# Interface replacements in an antibody Fv against a DUF4296 protein

The target was a DUF4296 domain-containing protein from Flavobacterium, possibly one domain of it. Its site was a largely helical surface of mixed charged and hydrophobic residues.

Target sequence: MKKIFAFVVLFFAFTMNSFAQQEEVREEIALLAKSDAKEITEYLELGDTELSDFYRLFYYKHDELSKSTNEERKAVISKSVKASIEASITPDKLKKLNTNPKLFKKLTH

Starting Fv: VH: QVQLLQSGAELVRPGASVTLSCKASGYNFEFYTIHWVKQTPVRGLDWIGAFLPLFDITASNQKVKGRAILTADKSSSTAYMELRSLTSEDSAVYYCTRETENRQLTVWGTGTTVTVSS VL: DVLMTQTPLSLPVSLGGQASISCRSSQSLYHKYRGNQLEWYLQKPGQSPKLLIYKASNRYSGVPDRFSGSGSGTDFTLKISRVETEDLGVYYCFQNLHKPLTFGGGTKLEIK

Folding the sequences together gives this model.
Amino acid sequence: MKKIFAFVVLFFAFTMNSFAQQEEVREEIALLAKSDAKEITEYLELGDTELSDFYRLFYYKHDELSKSTNEERKAVISKSVKASIEASITPDKLKKLNTNPKLFKKLTH
Amino acid sequence: QVQLLQSGAELVRPGASVTLSCKASGYNFEFYTIHWVKQTPVRGLDWIGAFLPLFDITASNQKVKGRAILTADKSSSTAYMELRSLTSEDSAVYYCTRETENRQLTVWGTGTTVTVSS
Amino acid sequence: DVLMTQTPLSLPVSLGGQASISCRSSQSLYHKYRGNQLEWYLQKPGQSPKLLIYKASNRYSGVPDRFSGSGSGTDFTLKISRVETEDLGVYYCFQNLHKPLTFGGGTKLEIK
Repeated sequence: MKKIFAFVVLFFAFTMNSFAQQEEVREEIALLAKSDAKEITEYLELGDTELSDFYRLFYYKHDELSKSTNEERKAVISKSVKASIEASITPDKLKKLNTNPKLFKKLTH
Repeated sequence: QVQLLQSGAELVRPGASVTLSCKASGYNFEFYTIHWVKQTPVRGLDWIGAFLPLFDITASNQKVKGRAILTADKSSSTAYMELRSLTSEDSAVYYCTRETENRQLTVWGTGTTVTVSS
Repeated sequence: DVLMTQTPLSLPVSLGGQASISCRSSQSLYHKYRGNQLEWYLQKPGQSPKLLIYKASNRYSGVPDRFSGSGSGTDFTLKISRVETEDLGVYYCFQNLHKPLTFGGGTKLEIK
């Protein structure tokens, strides 16, 4: 009886905190994605279309990585992001990106 | 709950301009692209353009280049579309819609009817 | 621009019958890592459009399993089994891969 009442009170408090934490996580994911998108587009001298497209790709990356609990899933996500980058830019831009493997690794992880 | 509330119907003369508004609620406005879509009975749905507040960037259909100006006010979470040099071909229902992270158009405004008459 | 050609323009069907709508694009809608970037929307009378199908074949949340999408590349089909009155309206295919984004011309589903 005390345990059931305490559980209900804790459940409501937990759910209210969870909503606020979820909003903070979404904002953090968006800002991380913004940073990655600006970095690749500035480095490769890309335009607004690519900036918008890369923002969505890096939002996917950071969102999926934040949900991942094992390294095998993270590796799949990183491979998918790398392949998407390679498919999204011209061959000469890809050659430029490959000359900066530190940046390329940062963008895919 | 994500909602897009659009401004009321507009009756305008040829050659004039009109500004349509789309007030967003229930999400962080600056992180999601707003699209504008025109609808007429004959042509159905036509994409006009999009605005991403996070970067203050736009894309628009070349068919409306220079006539459709897409803006937003982040403090009021409101997107705007100004249409200039109106003709009878601009008489339509105009929707705003928000894309998801996966580029899906899952939330639509109620639409604003614009009637251009002499 | 990617031209999206829908057929038929008007599709009369019997209640409980089957409907099939074709959408052809002038360019491939296949993305190597995001799949076929083809969506289907339904606009019921007096309502805003609603998403039915994404990535050519995936039903959006809440969409009945009597709706199915298929196809790839440039040729896509929406099928509706056991048509109900709630299915009436105009169906649009939509591509979100190539700028400018483009809709098909629409298919009006009618009973009879």

Binder residues carry the prefix HC (heavy chain) or LC (light chain), and unprefixed residues belong to the target. Numbering is sequential along each chain. All structures and binding effects were computed, and none was measured.

## The heavy-chain loops around target Y55 and R56

The first variant combined HC L52Y and HC I57V. The leucine had grazed target S52 and Y55, and the isoleucine had rested against D48 and S52. The mutant was predicted to bind far less avidly than the starting design. It could not be placed reliably, leaving the cause unresolved.

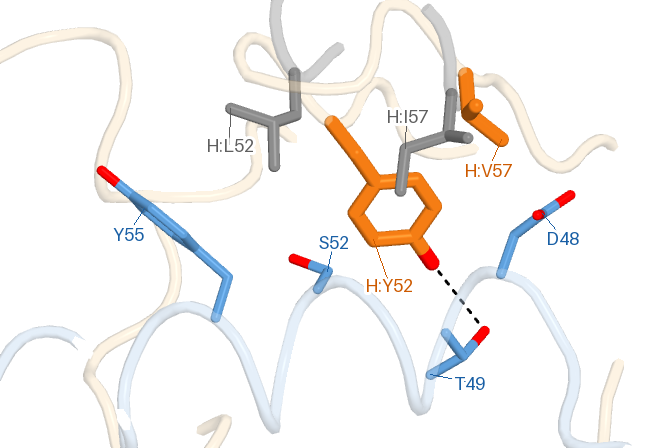
HC I57V and HC L52Y beside target D48, S52 and Y55, with old side chains gray, new ones orange and target residues blue. The close-ups each come from a single predicted structure, whose polar contacts are dashed; the text follows the consensus of the predictions, so the two can differ.

HC F31T was paired with HC I57R. The phenylalanine had lain against target E27 and A30, with a backbone hydrogen bond to Y55. The prediction marked the pair as strongly affinity-reducing. No dependable pose emerged, possibly because two hydrophobic contacts were removed together.

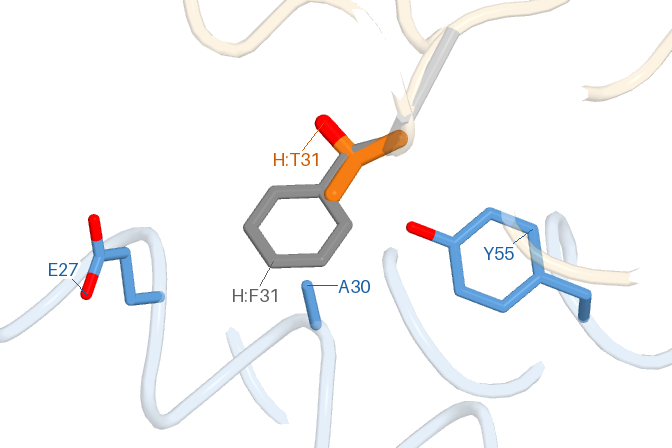
HC F31T, overlaid on the earlier pose, near target E27, A30 and Y55.

HC L54Q, HC R103Y and LC Y33M replaced a leucine against target K34 and Y55, an arginine salt-bridged to D53, and a tyrosine against A83 and A87. In the model, this variant performed far worse than the starting design. Its placement was uncertain, and lost packing or lost charge pairing could have been responsible.

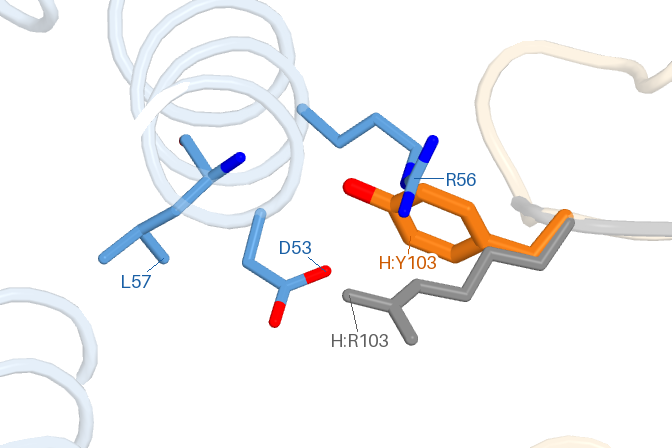
HC R103Y, overlaid on the earlier pose, near target D53, R56 and L57.

HC E99W and LC K99N replaced the salt-bridge partner of target R56 and a lysine that brushed T49 and D53. The variant was expected to bind far less avidly than the starting design, which remained the current lead. No reliable pose was found. A bulky, neutral indole probably substituted poorly for a carboxylate beside arginine.

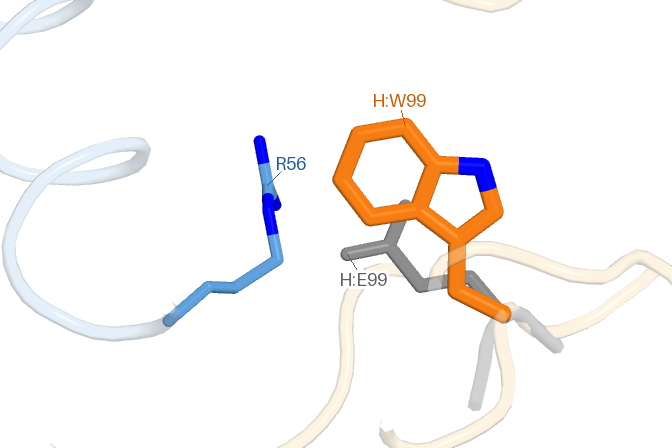
HC E99W, overlaid on the earlier pose, beside target R56.

HC N28L, HC T33Q and HC L52F altered three marginal contacts, respectively with target E23 and E27, with R56, and with S52 and Y55. The mutant was predicted to bind far more avidly and became the current lead. HC Q33 hydrogen-bonded to S52 and HC F52 packed against Y55, while HC L28 remained peripheral. In the shifted pose, HC F31 lost its bond to Y55 but met V25, as did HC Y32, which also bonded to that residue's backbone. Glutamine's reach and the aromatic pairing plausibly helped, although no replacement was isolated.

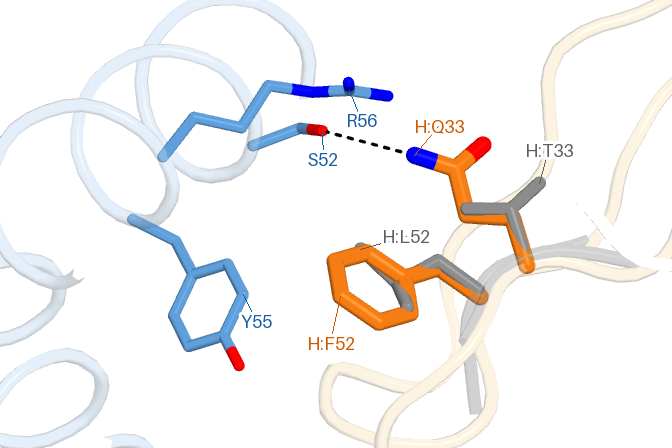
HC L52F and HC T33Q near target S52, Y55 and R56, with the old binder overlaid on the new pose.

HC Q33I, HC R103K and LC R34K replaced the hydrogen-bond partner of target S52, an arginine lying against R56, and an arginine without stable contacts. The set was computed to reduce affinity sharply. HC K103 preserved the packing, but HC I33 could not form the bond, and HC F31 and HC Y32 left V25. This suggested a role for the polar amide in holding the pose.

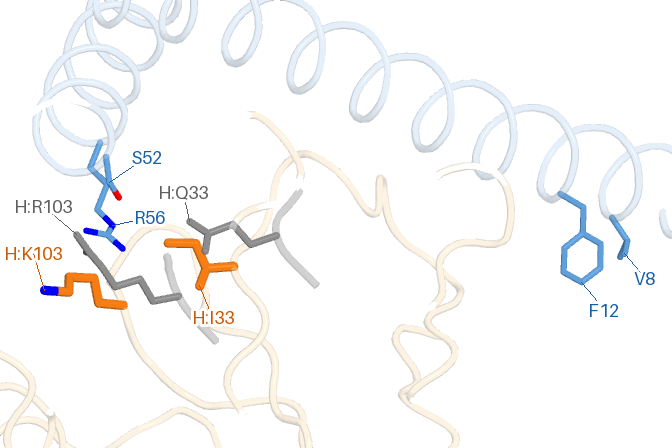
HC R103K and HC Q33I with target V8, F12, S52 and R56.

## CDR-H2 and the helical face

HC F52W enlarged the ring against target Y55. It came with LC Y60E, at a residue skimming Q22, and LC S61T, at one without lasting contact. Predicted performance was far below that of the current lead. The pose was unresolved. With the earlier tyrosine variant, this hinted that HC position 52 had little room beyond phenylalanine.

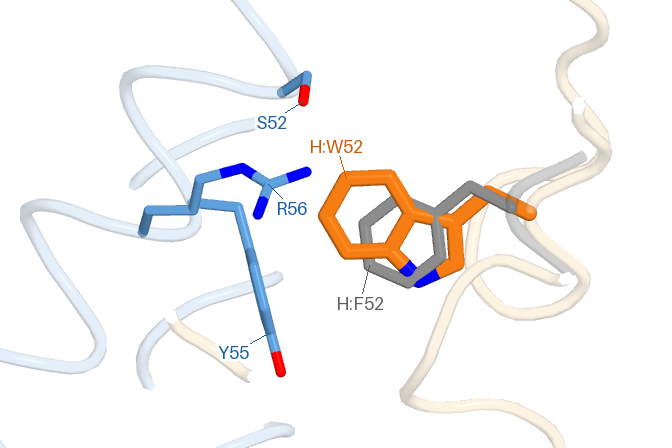
HC F52W beside target S52, Y55 and R56.

HC L54I, HC I57E and LC Y33M changed residues touching, respectively, target K34 and Y55, D48, and (faintly) V9. The variant was expected to bind far less avidly than the current lead. It had no trustworthy placement, though repulsion between the new glutamate and D48 was one possible cause.

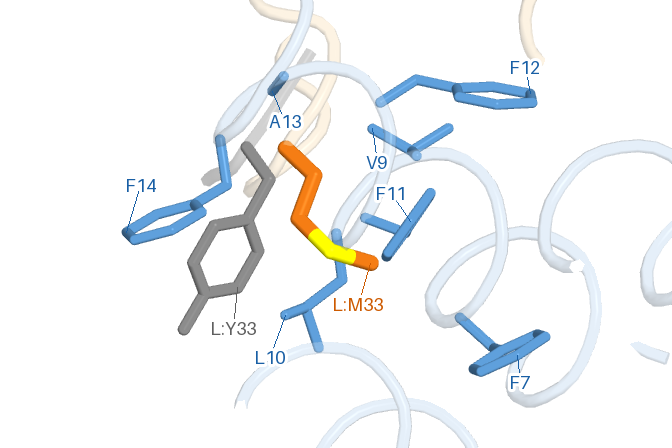
LC Y33M, overlaid on the earlier pose, near target V9 and its neighbors.

HC L28N and HC F52L restored the starting residues near target E27 and Y55, while HC L54I altered the contact with K34 and Y55. The mutant was predicted to bind much more weakly than the current lead. It adopted a different pose, with HC N28 disengaged, HC L52 against S52, and HC I54 keeping Y55 while making a backbone hydrogen bond with K34. The retained HC Q33 was apparently insufficient in this setting.

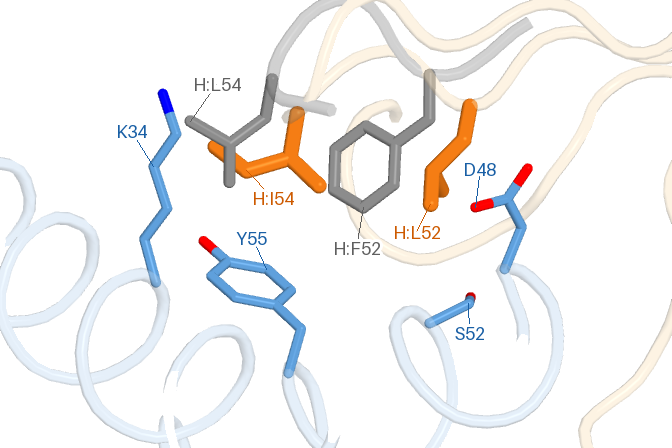
HC L54I and HC F52L near target K34, D48, S52 and Y55.

## CDR-H1, CDR-H3 and the target loop at V25

HC F31T, HC R98N and HC E101F were introduced together. The phenylalanine had covered target V25, E27, A30 and L31, the arginine had brushed E24, and the glutamate had grazed V25, R56 and Y59. The prediction classed the set as strongly affinity-reducing. HC F101 packed broadly, reaching F19 and Y55, but HC T31 kept only V25 and HC Y32 lost its bond to that residue. The new packing seemingly could not offset a loosened CDR-H1.

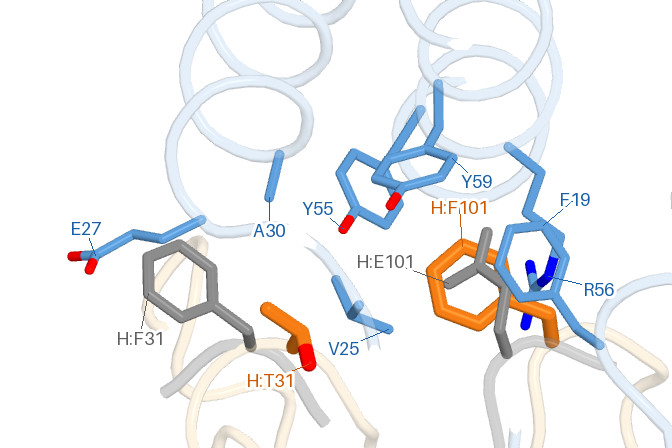
HC E101F and HC F31T among target F19, V25, E27, A30, Y55, R56 and Y59.

HC Y32L replaced a tyrosine that packed against target V25 and hydrogen-bonded to its backbone and to E24. Alongside came HC R98G, near E24, and LC R34I, which had no regular partner. The modelled variant performed far worse than the current lead. None of the new residues held a contact, and HC F31 slipped from V25. Loss of the ring and hydroxyl was a likely cause, although glycine may also have loosened CDR-H3.

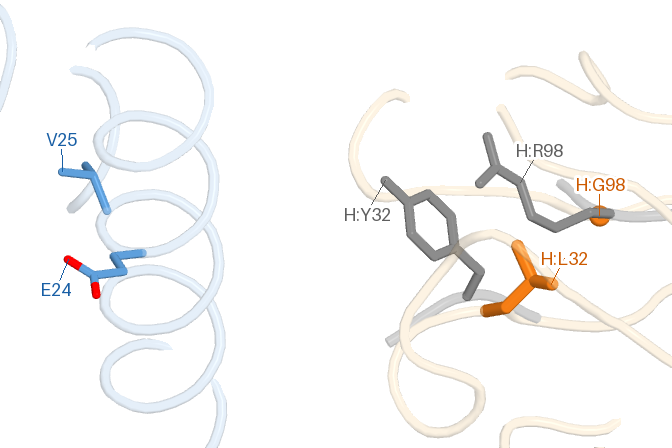
HC Y32L and HC R98G beside target E24 and V25.

HC E101Q neutralized the glutamate bordering target V25, R56 and Y59, and LC Y54L changed a framework residue without stable contacts. The variant was expected to bind more avidly, and both replacements were carried forward. The pose shifted, settling HC Q101 against V25 and LC Y60 against Q21. A neutral amide may have been easier to bury beside valine in an acidic loop, but a framework effect was not excluded.

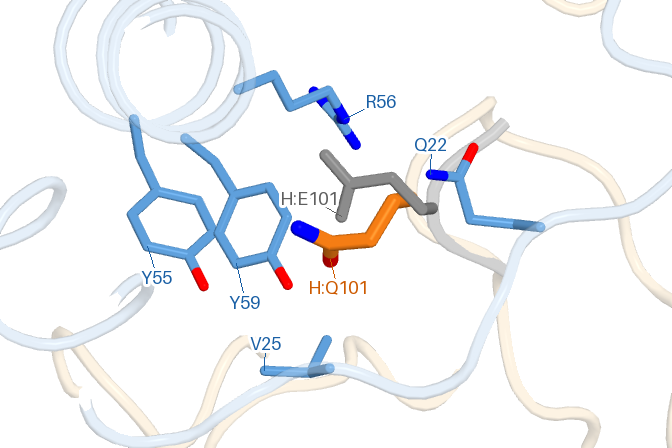
HC E101Q near target V25, Y55, R56 and Y59.

HC F31K, HC F55M and LC Y33N removed three rings. The first had covered target V25, E27, A30 and L31, the second K34, K38, L51 and Y55, and the third V9. The mutant was predicted to bind far less avidly than the current lead. HC K31 turned to Y59, HC M55 lost K38, LC N33 only grazed S84, and HC Y32 released the loop. As with threonine, removing the ring at HC position 31 appeared to unsettle its neighbor.

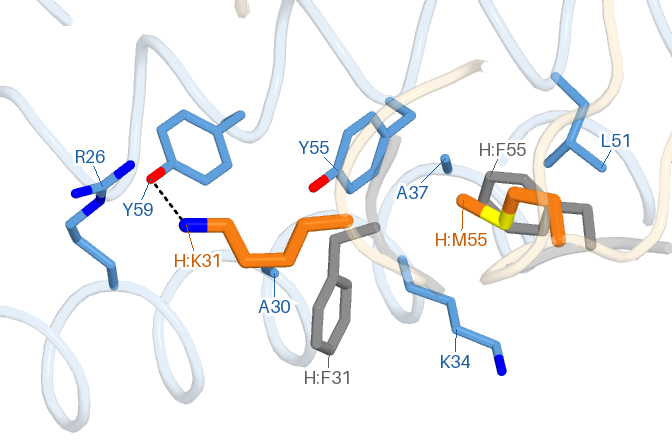
HC F55M and HC F31K near target A30, K34, L51, Y55 and Y59.

## The light-chain edge and heavy-chain contacts

HC I57F and LC Y60R replaced residues resting on target D48 and Q21, respectively. The pair was computed to lower affinity greatly. In a shifted pose, HC F57 touched D48 and S52, whereas LC R60 found no steady partner. These modest contact changes did not explain so large an effect.

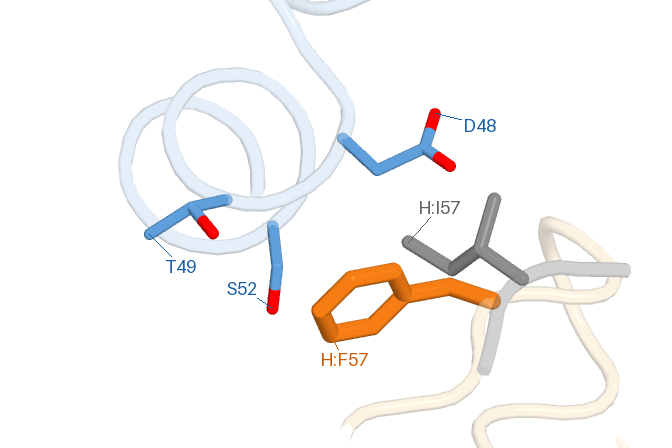
HC I57F beside target D48, T49 and S52.

HC Y27N, LC Y33V and LC G35Q replaced a tyrosine brushing target E24, a tyrosine against V9, and an unengaged glycine. In the model, the variant performed on par with the current lead, which was retained. LC V33 packed against A83 and S84, HC L28 against V25 and HC Q101 against Y59, while LC Y60 exchanged Q21 for a hydrogen bond to E23. Gains and losses may have cancelled.

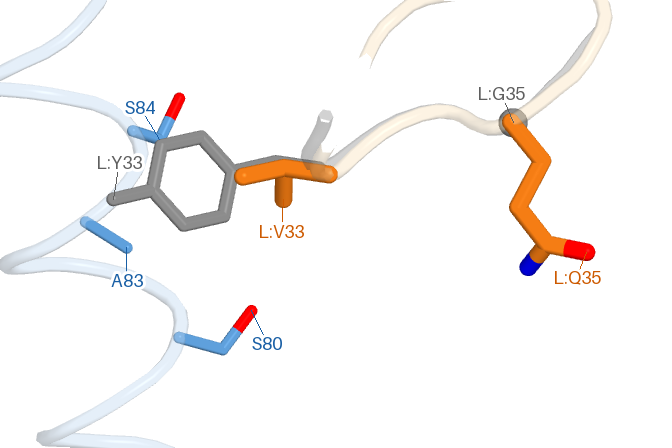
LC Y33V and LC G35Q near target S80, A83 and S84, with the old binder overlaid on the new pose.

HC E99D shortened the salt-bridge partner of target R56, LC Y33F removed the hydroxyl from the ring against V9, and LC G35A replaced the unengaged glycine. The variant was expected to bind more avidly and became the current lead. HC D99 kept the bridge, and LC F33 lay against A83 and S84. HC T100 gained a backbone hydrogen bond with R56 and HC Q101 reached Y59, while LC Y60 left Q21. The shorter acid may have drawn CDR-H3 closer, but the three effects were not separated.

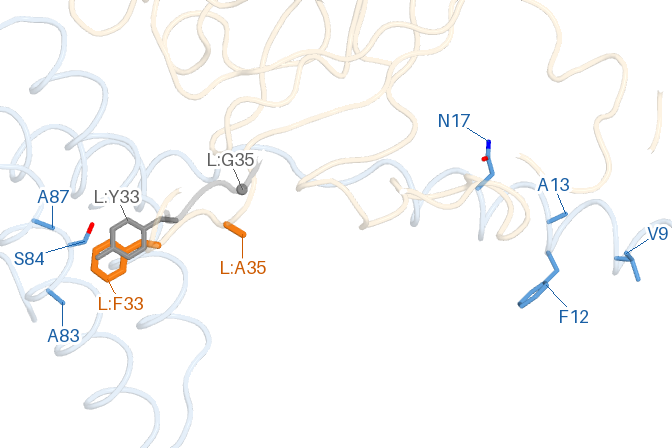
LC Y33F and LC G35A with target V9, A83, S84 and A87.

## The complete interface

That variant was the best overall, with predicted binding far better than at the start. It carried HC N28L, HC T33Q, HC L52F, HC E99D, HC E101Q, LC Y33F, LC G35A and LC Y54L.

Final Fv: VH: QVQLLQSGAELVRPGASVTLSCKASGYLFEFYQIHWVKQTPVRGLDWIGAFFPLFDITASNQKVKGRAILTADKSSSTAYMELRSLTSEDSAVYYCTRDTQNRQLTVWGTGTTVTVSS VL: DVLMTQTPLSLPVSLGGQASISCRSSQSLYHKFRANQLEWYLQKPGQSPKLLILKASNRYSGVPDRFSGSGSGTDFTLKISRVETEDLGVYYCFQNLHKPLTFGGGTKLEIK

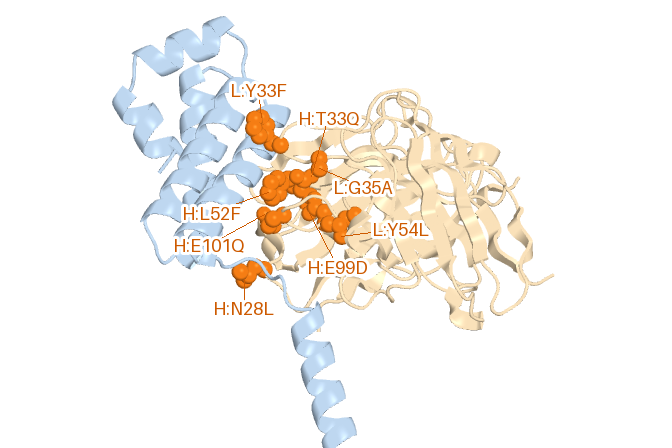
The final complex, with the target pale blue, the binder pale orange and side chains differing from the start as orange spheres.

The predictions favored an interface carried mainly by the heavy chain. Aromatic HC F31 and HC Y32 held the region around target V25, while hydrophobic HC F52, HC L54 and HC F55 surrounded Y55. Neutral amides suited HC position 33, opposite S52, and HC position 101, between V25, Y55 and Y59. Charges were paired through an acid at HC position 99 with R56, HC R98 with E24, and HC R103 with D53. Nonpolar LC F33 covered A83 and S84.

The predictions disfavored variants that removed the rings at HC positions 31 or 32, lost the acid facing R56, placed tyrosine or tryptophan at HC position 52, or replaced HC L54 or HC I57. Because every variant combined replacements, these position-specific preferences remained inferences.